Substitutions in an antibody Fv directed at a DUF3081 protein

The target was a DUF3081 domain-containing protein from Ferrimonas: MSERIDVAPALHAVQLVIENGEVCPQGYKFEGFVADSDNDGYNVSLSHGAVELSIGFHNAYTLKSPNDAATERFLDCINQLLAGKKQGWVSH

The starting Fv, with each chain numbered sequentially, was: VH: QVQLVQSGAEVKKPGSSVKVSCKASGGTFDAYAMSWVRQAPGQGLEWMGRIIPVFDFTNYAQKFQGRVTITADKSTSTAYMELSSLRSEDTAVYYCARNEKGKLVAGSSGLYWGQGTLVTVSS VL: DIQMTQSPSSVSASVGDRVTITCRASQGIRDYLAWYQQTPGKAPKLLIYAADNLQSGVPSRFSGSGSGTDFTLTISSLQPEDFATYYCQQNRYARWTFGPGTKVDIK

Here is the predicted structure of the unmutated complex.
């Protein structure tokens, strides 16, 4: 039942969280997300609630999630973040 | 061995833009991050931002957000930094820097540096 | 962004002196701290990575220590080529920050 995750939206969300977020012990926090990267920037993580997505080289990823419903909510939150940025920040 | 060669010195008027190039030879261009660091005369080092070419992934220092654009051209192994709305305070040497050491040499940054590009902003 | 401070801002020293430079981060950065040396007119040179690891080719008179927020660079016996400016830099967080530098001048 689990589908392969498209990491491109998540990478975009990591960039937004790092750009707009406040520093915290785990990285950067913004809009309920926490994002972090290693010192070379090639290994990144994004979490929201109980779900954590880690993305590495060549789009390899590891997902930590308690269940499929939590994963679906996580992906919806990513899409909402990206949609809100477009609507709220696309200047006129 | 990796070499970073930057474009030549430039003299600019206030309000204009400058675009500095950094060509990498040797090693793998798109696998590693390229950072830009500047230094005004008599001042310290100031990180401006970076690009990770394989992801086209950029991060900028808050001070330069809105004025700096960092890009890369993988086909020519060249990174670019463009700074707009130039002021006299932007007079500095601009360096590109690249870290080839990943997981084995954690914490390392800017292992290879370009020769620097002097940008002078004067009226 | 993480604020990095250095102390002292400058020091006058003689060849053979022991020089100690400190660096402080505004938040914990574990051991993700680098030290750079810069002589006038040249690009910075990496000395120490991950707080206490000597970069290849750097003389053993240089050493680093610390973790968390407080870090130290030590030059055990200053040599003529060590008169330069020294910067700390954190890379725990994606937006790197440098310390303001410590200038080591000949007395």
């Amino acid at each position: 039942m689990s589908e392969r995750i498209d990491v491109a939206p998540a990478l975009h969300a990591v960039q937004l969280v790092i750009e707009n977020g406040e520093v915290c012990p785990q990285g950067y926090k913004f809009e309920g997300f926490v994002a972090d990267s290693d010192n070379d920037g090639y290994n990144v993580s994004l979490s929201h609630g109980a779900v954590e997505l880690s993305i590495g080289f060549h789009n390899a990823y590891t997902l930590k999630s308690p269940n499929d419903a939590a994963t679906e909510r996580f992906l919806d939150c990513i899409n909402q973040l990206l949609a809100g940025k477009k609507q709220g920040w696309v200047s006129h | 061995q990796v070499q970073l060669v930057q474009s030549g010195a430039e003299v600019k008027k206030p309000g204009s833009s400058v675009k500095v190039s950094c060509k990498a030879s040797g090693g793998t261009f798109d696998a590693y991050a390229m950072s830009w660091v500047r230094q005004a005369p008599g001042q310290g080092l100031e990180w401006m931002g970076r690009i990770i070419p394989v992801f086209d992934f950029t991060n900028y220092a808050q001070k330069f957000q809105g004025r700096v654009t960092i890009t890369a051209d993988k086909s020519t192994s060249t990174a670019y930094m463009e700074l707009s709305s130039l002021r006299s305070e932007d007079t500095a040497v601009y360096y590109c820097a690249r870290n080839e050491k990943g997981k084995l040499v954690a914490g390392s940054s800017g292992l290879y540096w370009g020769q620097g590009t002097l940008v002078t902003v004067s009226s | 962004d993480i604020q990095m401070t250095q102390s002292p801002s400058s020091v006058s020293a003689s060849v053979g002196d022991r020089v100690t430079i400190t660096c402080r981060a505004s938040q914990g950065i574990r051991d993700y701290l680098a030290w750079y040396q810069q002589t006038p007119g040249k690009a910075p040179k990496l000395l120490i990575y991950a707080a206490d690891n000597l970069q290849s080719g750097v003389p053993s008179r240089f050493s680093g220590s610390g973790s968390g927020t407080d870090f130290t660079l030590t030059i055990s016996s200053l040599q003529p080529e060590d008169f330069a400016t020294y910067y700390c830099q954190q890379n725990r967080y994606a937006r790197w920050t440098f310390g303001p530098g410590t200038k080591v001048d000949i007395k």

All structures were computed, and every statement about binding comes from prediction rather than measurement.

With heavy V54K, the predicted affinity for the target stayed about where it was in the starting design, which served as the reference. The valine, in CDR-H2, had packed against target F57, whereas the lysine only grazed target H58. Giving up this hydrophobic contact for a flexible, charged side chain cost little, suggesting that the interface did not depend on it. The substitution was not kept.

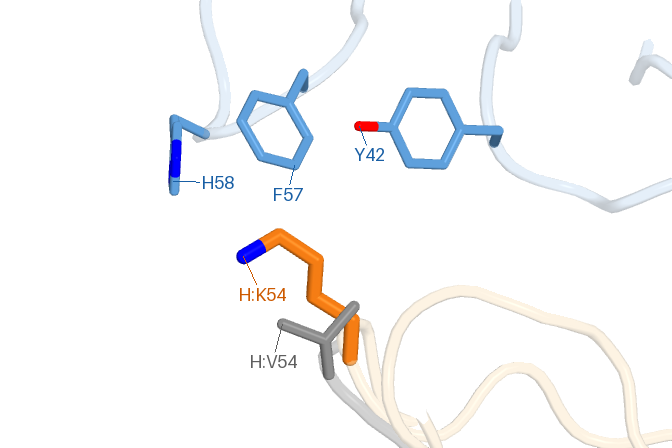
Heavy V54K beside target Y42, F57 and H58, with the old side chain in gray, the new one in orange and target residues in blue. These views use one predicted model apiece and draw its polar contacts as dashes; some don't hold up in repeat predictions, and the text doesn't count them.

For the light N91Q mutant, predicted binding remained much the same. The asparagine, in CDR-L3, had only just reached target N39. Glutamine carries the same amide on a longer side chain, and it both packed against N39 and hydrogen-bonded to it. The added contacts brought no clear gain, perhaps because an amide that bonds to a partner must give up bonds to water. The reference was unchanged.

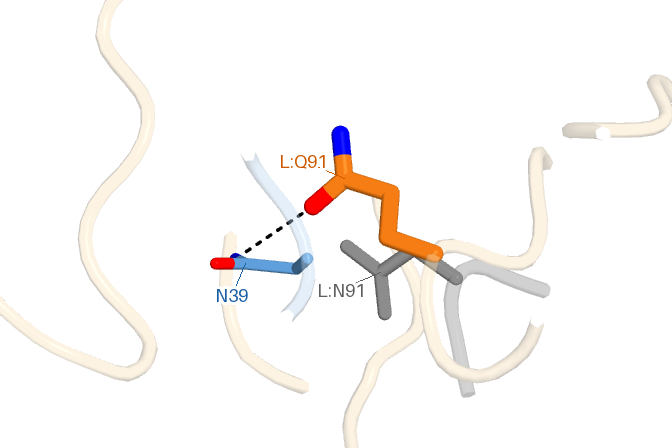
Light N91Q beside target N39.

The predicted binding outlook for heavy V54L was neutral. The Fv adopted a different pose, in which the leucine lay against target Y42, whereas the valine had met target F57. With both lysine and leucine tolerated, this position appeared to be undemanding. Valine was retained.

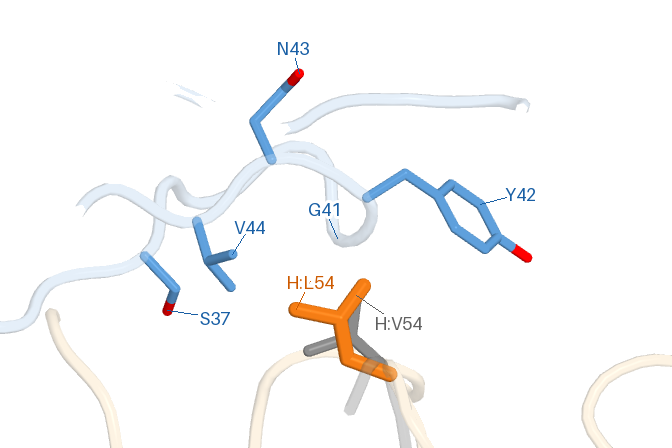
Heavy V54L near target G41, Y42 and V44, with the old binder laid onto the new pose.

Relative to the reference, predicted binding deteriorated sharply with heavy F57S. This CDR-H2 phenylalanine had rested on V14 and Q15 in a target helix. The mutant could not be placed on the target with confidence, so its contacts were unknown. A small, polar serine presumably could not cover the nonpolar surface offered by the valine and the stem of the glutamine. The mutant was discarded.

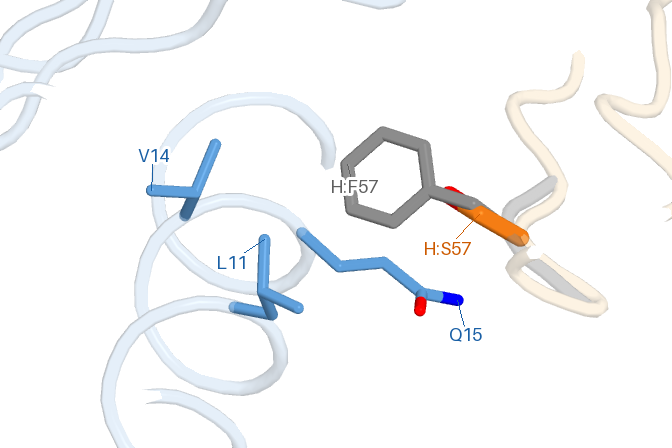
Heavy F57S laid onto the earlier design's pose, near target L11, V14 and Q15.

Once light Y93V was made, the modelled interaction was undermined. The tyrosine, in CDR-L3, had packed against target V23, G27 and Y28 and formed a hydrogen bond to the backbone of target C24. No reliable pose emerged for the mutant. Valine is hydrophobic but short and branched, and it probably could not span the surface that a flat ring had covered. Tyrosine stayed in place.

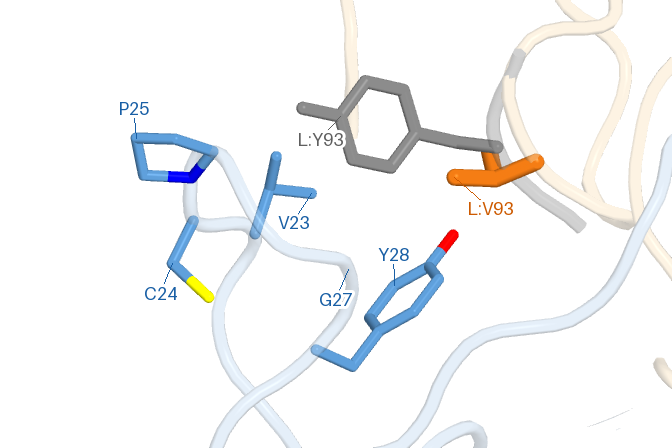
Light Y93V laid onto the earlier design's pose, near target V23, C24, G27 and Y28.

The mutant combining heavy F57G with light Y93N was expected to bind far less avidly than the reference. It removed both the ring that lay on target V14 and Q15 and the ring that lay on target V23, G27 and Y28, and its position on the target was uncertain. Glycine has no side chain to pack, and asparagine is small and polar. The loss agreed with the two preceding mutants, although it could not be apportioned between the substitutions. Neither was kept.

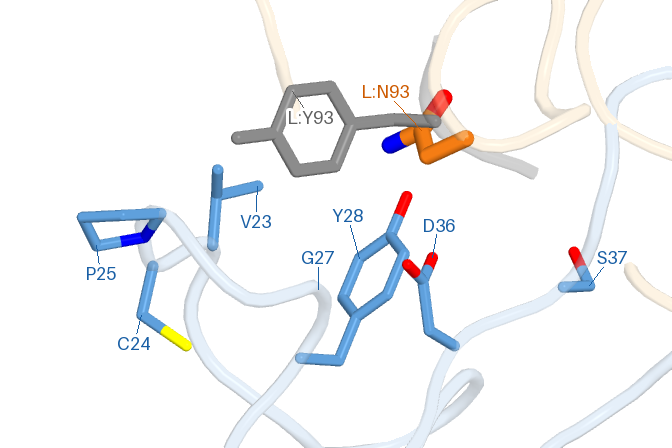
Light Y93N laid onto the earlier design's pose, near target V23, C24, G27 and Y28.

With heavy F55I/A106S, the predicted affinity rose. In CDR-H2, the phenylalanine had packed against target L11, and the isoleucine kept that contact while also reaching target V44. In CDR-H3, the alanine had made no steady contact, but the serine hydrogen-bonded to target S37 through both its backbone and its side chain. Heavy Q65, in the framework, also came to rest on target E19. A branched aliphatic residue may have fitted the aliphatic patch better, and a hydroxyl suited the polar loop, but the two contributions were not separated. This mutant became the reference.

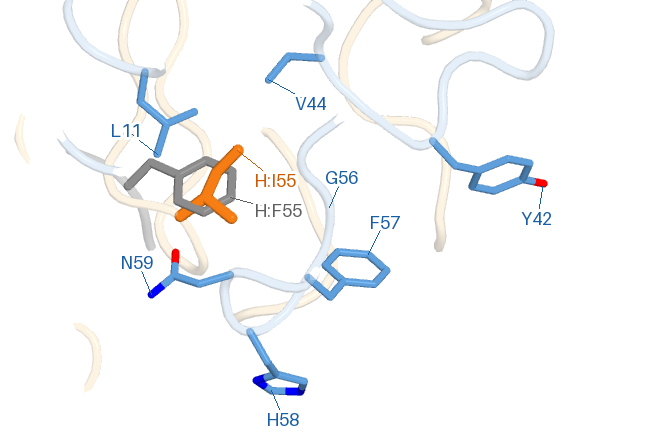
Heavy F55I among target L11, V44 and F57.

For the mutant carrying heavy D56N/V105I and light R30P/Y93W, computed binding deteriorated greatly. In the reference, heavy D56 in CDR-H2 had brushed target Q15, heavy V105 in CDR-H3 had packed against target S37, and light R30 in CDR-L1 had lightly touched target N39. Light Y93 had by far the most extensive contacts of these residues. The mutant gave no dependable pose. Tryptophan may have been too bulky for the tyrosine's site, or proline may have distorted CDR-L1, but no one substitution could be blamed. The set was dropped.

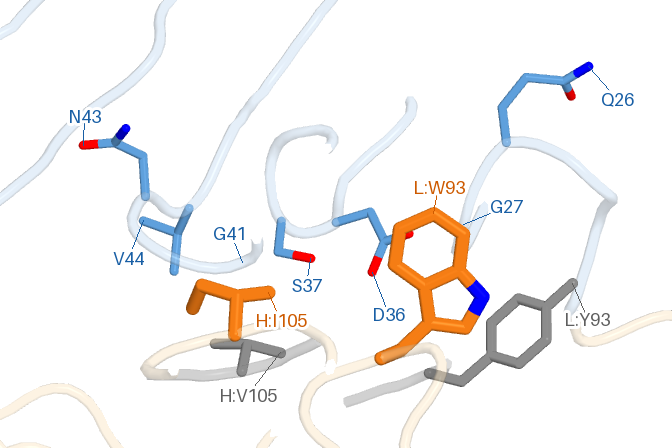
Light Y93W and heavy V105I laid onto the earlier design's pose, near target G27, D36, S37 and G41.

The predicted outlook for heavy T58A/L104T/S106M together with light R92Q was strongly negative. Heavy T58, in CDR-H2, had hydrogen-bonded to target Q15, and heavy S106 to target S37. Heavy L104, in CDR-H3, had packed against target Y42 and F57, with a backbone hydrogen bond to target G41. Light R92, in CDR-L3, had formed a salt bridge with target D36 and a hydrogen bond to the backbone of target P25. No trustworthy complex was obtained. Removing the hydroxyls of T58 and S106 and the charge of R92 plausibly cost several polar anchors at once, though their individual importance remained unknown. The reference stood.

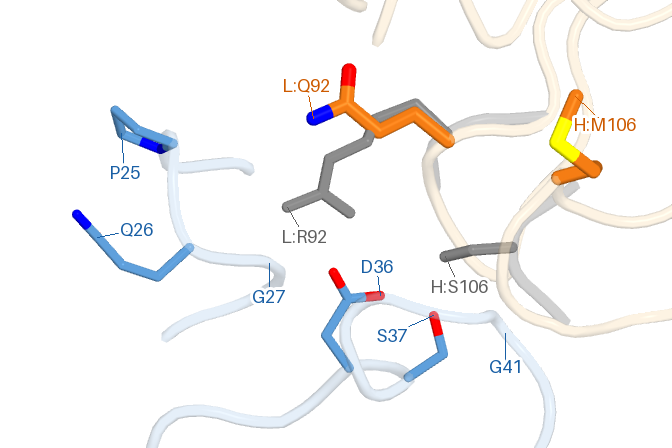
Light R92Q and heavy S106M laid onto the earlier design's pose, near target P25, D36 and S37.

Relative to the reference, predicted binding improved with light R95L. The arginine, in CDR-L3, had hydrogen-bonded to the backbone of target I18 and E19 while packing against target I18 and Y28. Leucine gave up the bonds to I18 and E19 but kept the packing and a hydrogen bond from its own backbone to Y28. The site therefore seemed to favor a nonpolar side chain over a charged one.

The pose also shifted, so the gain may not have been purely local. The backbone of heavy Y60 bonded to target E19, and light I2 and Q27 packed against target V23. Meanwhile, heavy K103 lost its hydrogen bond to target D40, and heavy L104 lost its bond to target G41 and its packing on target F57. Light R95L was carried forward.

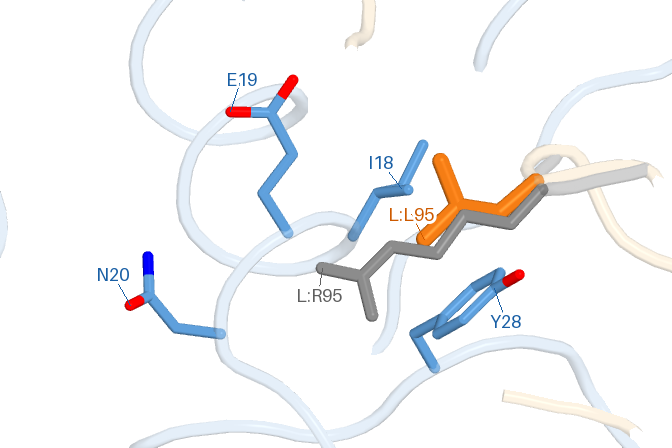
Light R95L beside target I18, E19 and Y28.

Once heavy D30T was made, the modelled interaction was preserved much as in the reference. Neither aspartate nor threonine at this CDR-H1 position touched the target consistently, which probably explained why removing the charge mattered so little. The substitution was not adopted.

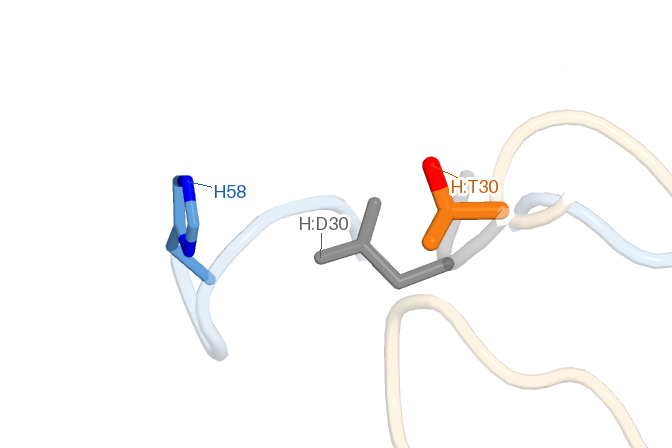
Heavy D30T with target H58.

The heavy F57L mutant was predicted to bind more avidly than the reference. By this stage the phenylalanine packed against target L11, V14, Q15 and V44, whereas the leucine contacted only V14 and Q15. The contacts alone did not explain the gain. Taken with the poor result for serine, it suggested that the position needed hydrophobic bulk but not an aromatic ring, and that leucine may have sat more comfortably against the helix. This mutant became the reference.

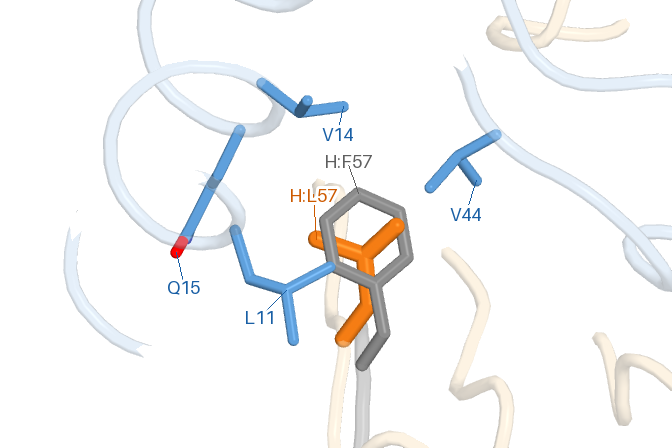
Heavy F57L among target L11, V14, Q15 and V44.

With heavy A31D, the predicted affinity fell. Both alanine and aspartate at this CDR-H1 position packed against target F57, so the contact survived but its chemistry changed. A carboxylate next to a phenyl ring is partly shielded from water and gains no charged partner in return, which may account for the loss. Alanine was retained.

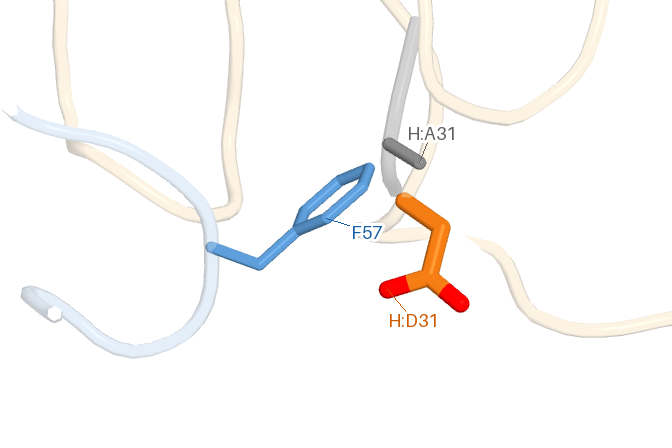
Heavy A31D beside target F57.

For the mutant combining heavy L104G with light D52S/N91T/W96A, computed binding improved. Heavy L104 now only skimmed target N39 and D40, and the glycine made no steady contact. Light position 52, in CDR-L2, had no steady contact before or after. The direct gains lay in CDR-L3. Light T91 packed against target N39, as the asparagine had, and added a backbone-to-backbone hydrogen bond with it. Light A96 also packed against N39, which the much larger tryptophan had hardly touched.

Elsewhere, heavy R50 gained hydrogen bonds to the backbone of target D38 and N39, and heavy A33 packed against target D40. The contacts of heavy A31 with target F57, heavy Y60 with target E19 and light Y32 with target N39 were lost. Smaller side chains may have let the target loop around N39 settle more closely between the heavy and light chains, although no substitution could be credited alone. All four were carried forward.

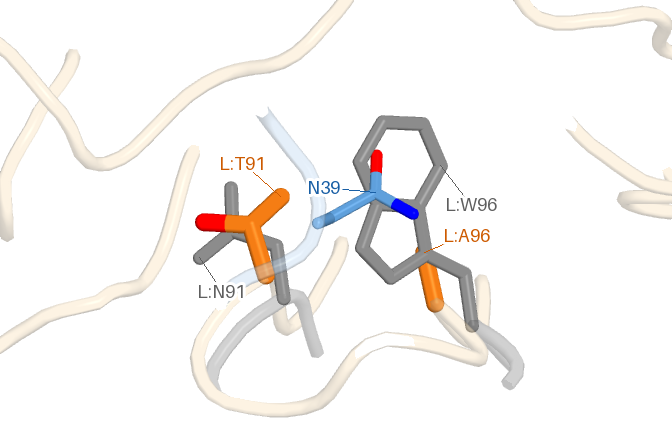
Light N91T/W96A beside target N39.

The predicted binding outlook for heavy S108G with light Y93F was neutral. The serine, in CDR-H3, had no steady contact, and the glycine merely brushed target D40. The phenylalanine kept the tyrosine's packing on target V23, G27 and Y28 and its backbone hydrogen bond with target N39, but had no hydroxyl to bond to target C24. This hinted that the ring mattered more than the hydroxyl. The reference was unchanged.

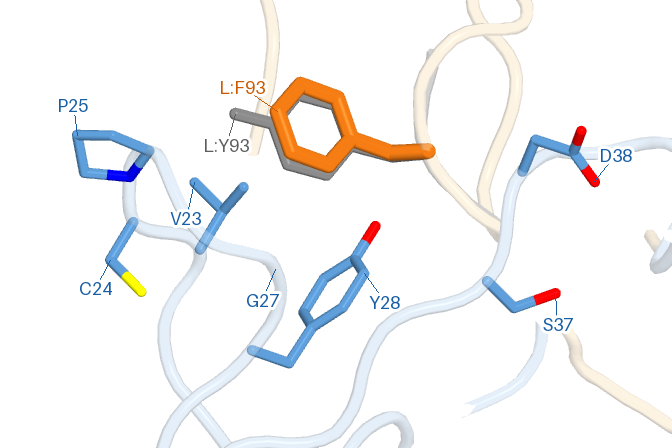
Light Y93F near target V23, C24, G27 and Y28.

Relative to the reference, predicted binding persisted largely unchanged with heavy V105P and light Y93F. The valine no longer had a steady target contact, and the proline packed against target Y42. The phenylalanine again kept its packing and lost the bond to target C24. The new proline contact brought no evident net benefit, and the pair was not kept.

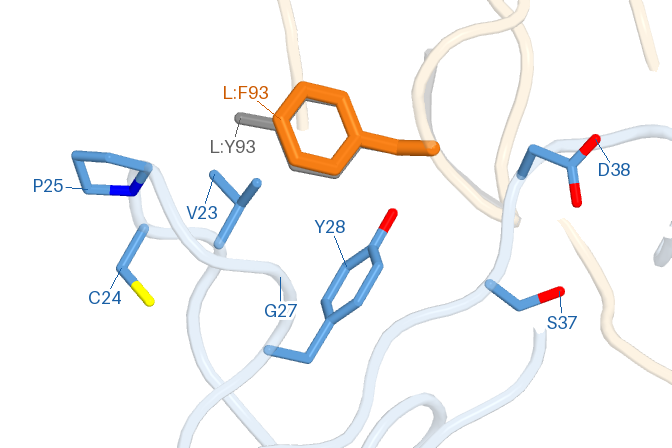
Light Y93F with target V23, C24, G27 and Y28 around it.

Once light Y93F was made on its own, the modelled interaction was again preserved. The ring still lay on target V23, G27 and Y28, and the backbone still bonded to target N39. This isolated the hydrogen bond to target C24 as dispensable, and made it unlikely that the accompanying heavy substitutions in the previous two mutants had masked a large effect. Since valine had fared worse here, the aromatic ring appeared to be the important feature. The reference kept its tyrosine.

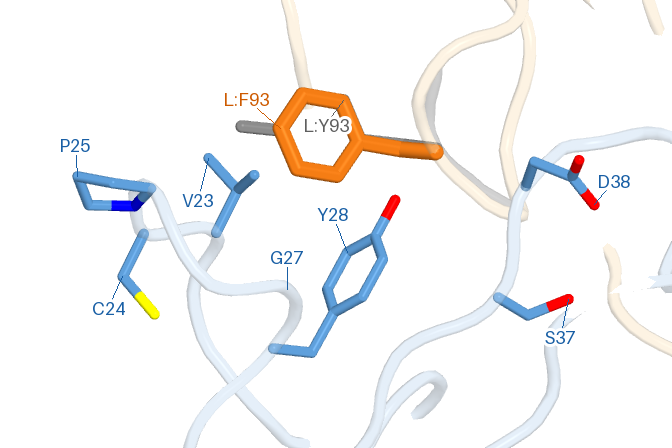
Light Y93F beside target V23, C24, G27 and Y28.

The best design carried heavy F55I/F57L/L104G/A106S and light D52S/N91T/R95L/W96A. It had a confidently modelled interface and was predicted to bind far better than the starting Fv.

Its sequence was: VH: QVQLVQSGAEVKKPGSSVKVSCKASGGTFDAYAMSWVRQAPGQGLEWMGRIIPVIDLTNYAQKFQGRVTITADKSTSTAYMELSSLRSEDTAVYYCARNEKGKGVSGSSGLYWGQGTLVTVSS VL: DIQMTQSPSSVSASVGDRVTITCRASQGIRDYLAWYQQTPGKAPKLLIYAASNLQSGVPSRFSGSGSGTDFTLTISSLQPEDFATYYCQQTRYALATFGPGTKVDIK

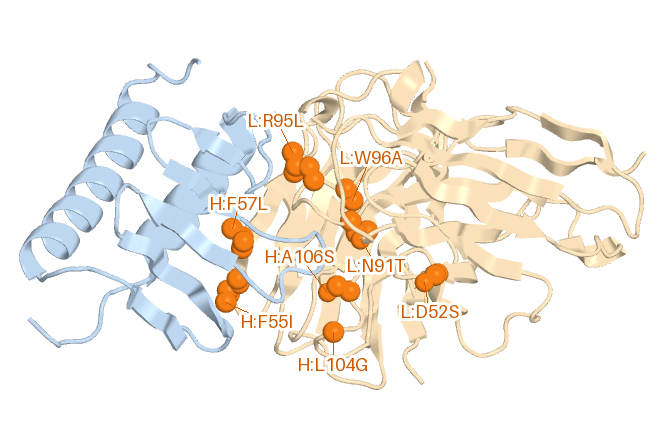
The final complex, with the target in pale blue, the binder in pale orange and the side chains that differ from the start as orange spheres.

The predictions favored hydrophobic packing from CDR-H2 and CDR-L3. Heavy position 57 needed a substantial nonpolar side chain against target V14 and Q15, with leucine preferred to phenylalanine. Beside it, heavy I55 covered target L11 and F57 in the final design, although its benefit was seen only together with heavy A106S. Light position 93 called for tyrosine or phenylalanine over target V23, G27 and Y28, and light position 95 favored leucine over arginine against target I18 and Y28.

The polar target loop from D36 to D40 was best met, as far as combined substitutions could show, by small residues at light 91 and 96 and by hydrogen bonds from heavy R50 and the CDR-L3 backbone. The salt bridge from light R92 to target D36 persisted in the final design, though it was never tested alone. Heavy positions 30 and 54 tolerated the changes tried. The predictions argued against small or polar residues at heavy 57, loss of the ring at light 93, an aspartate at heavy 31 next to target F57, and removal of several polar anchors at once.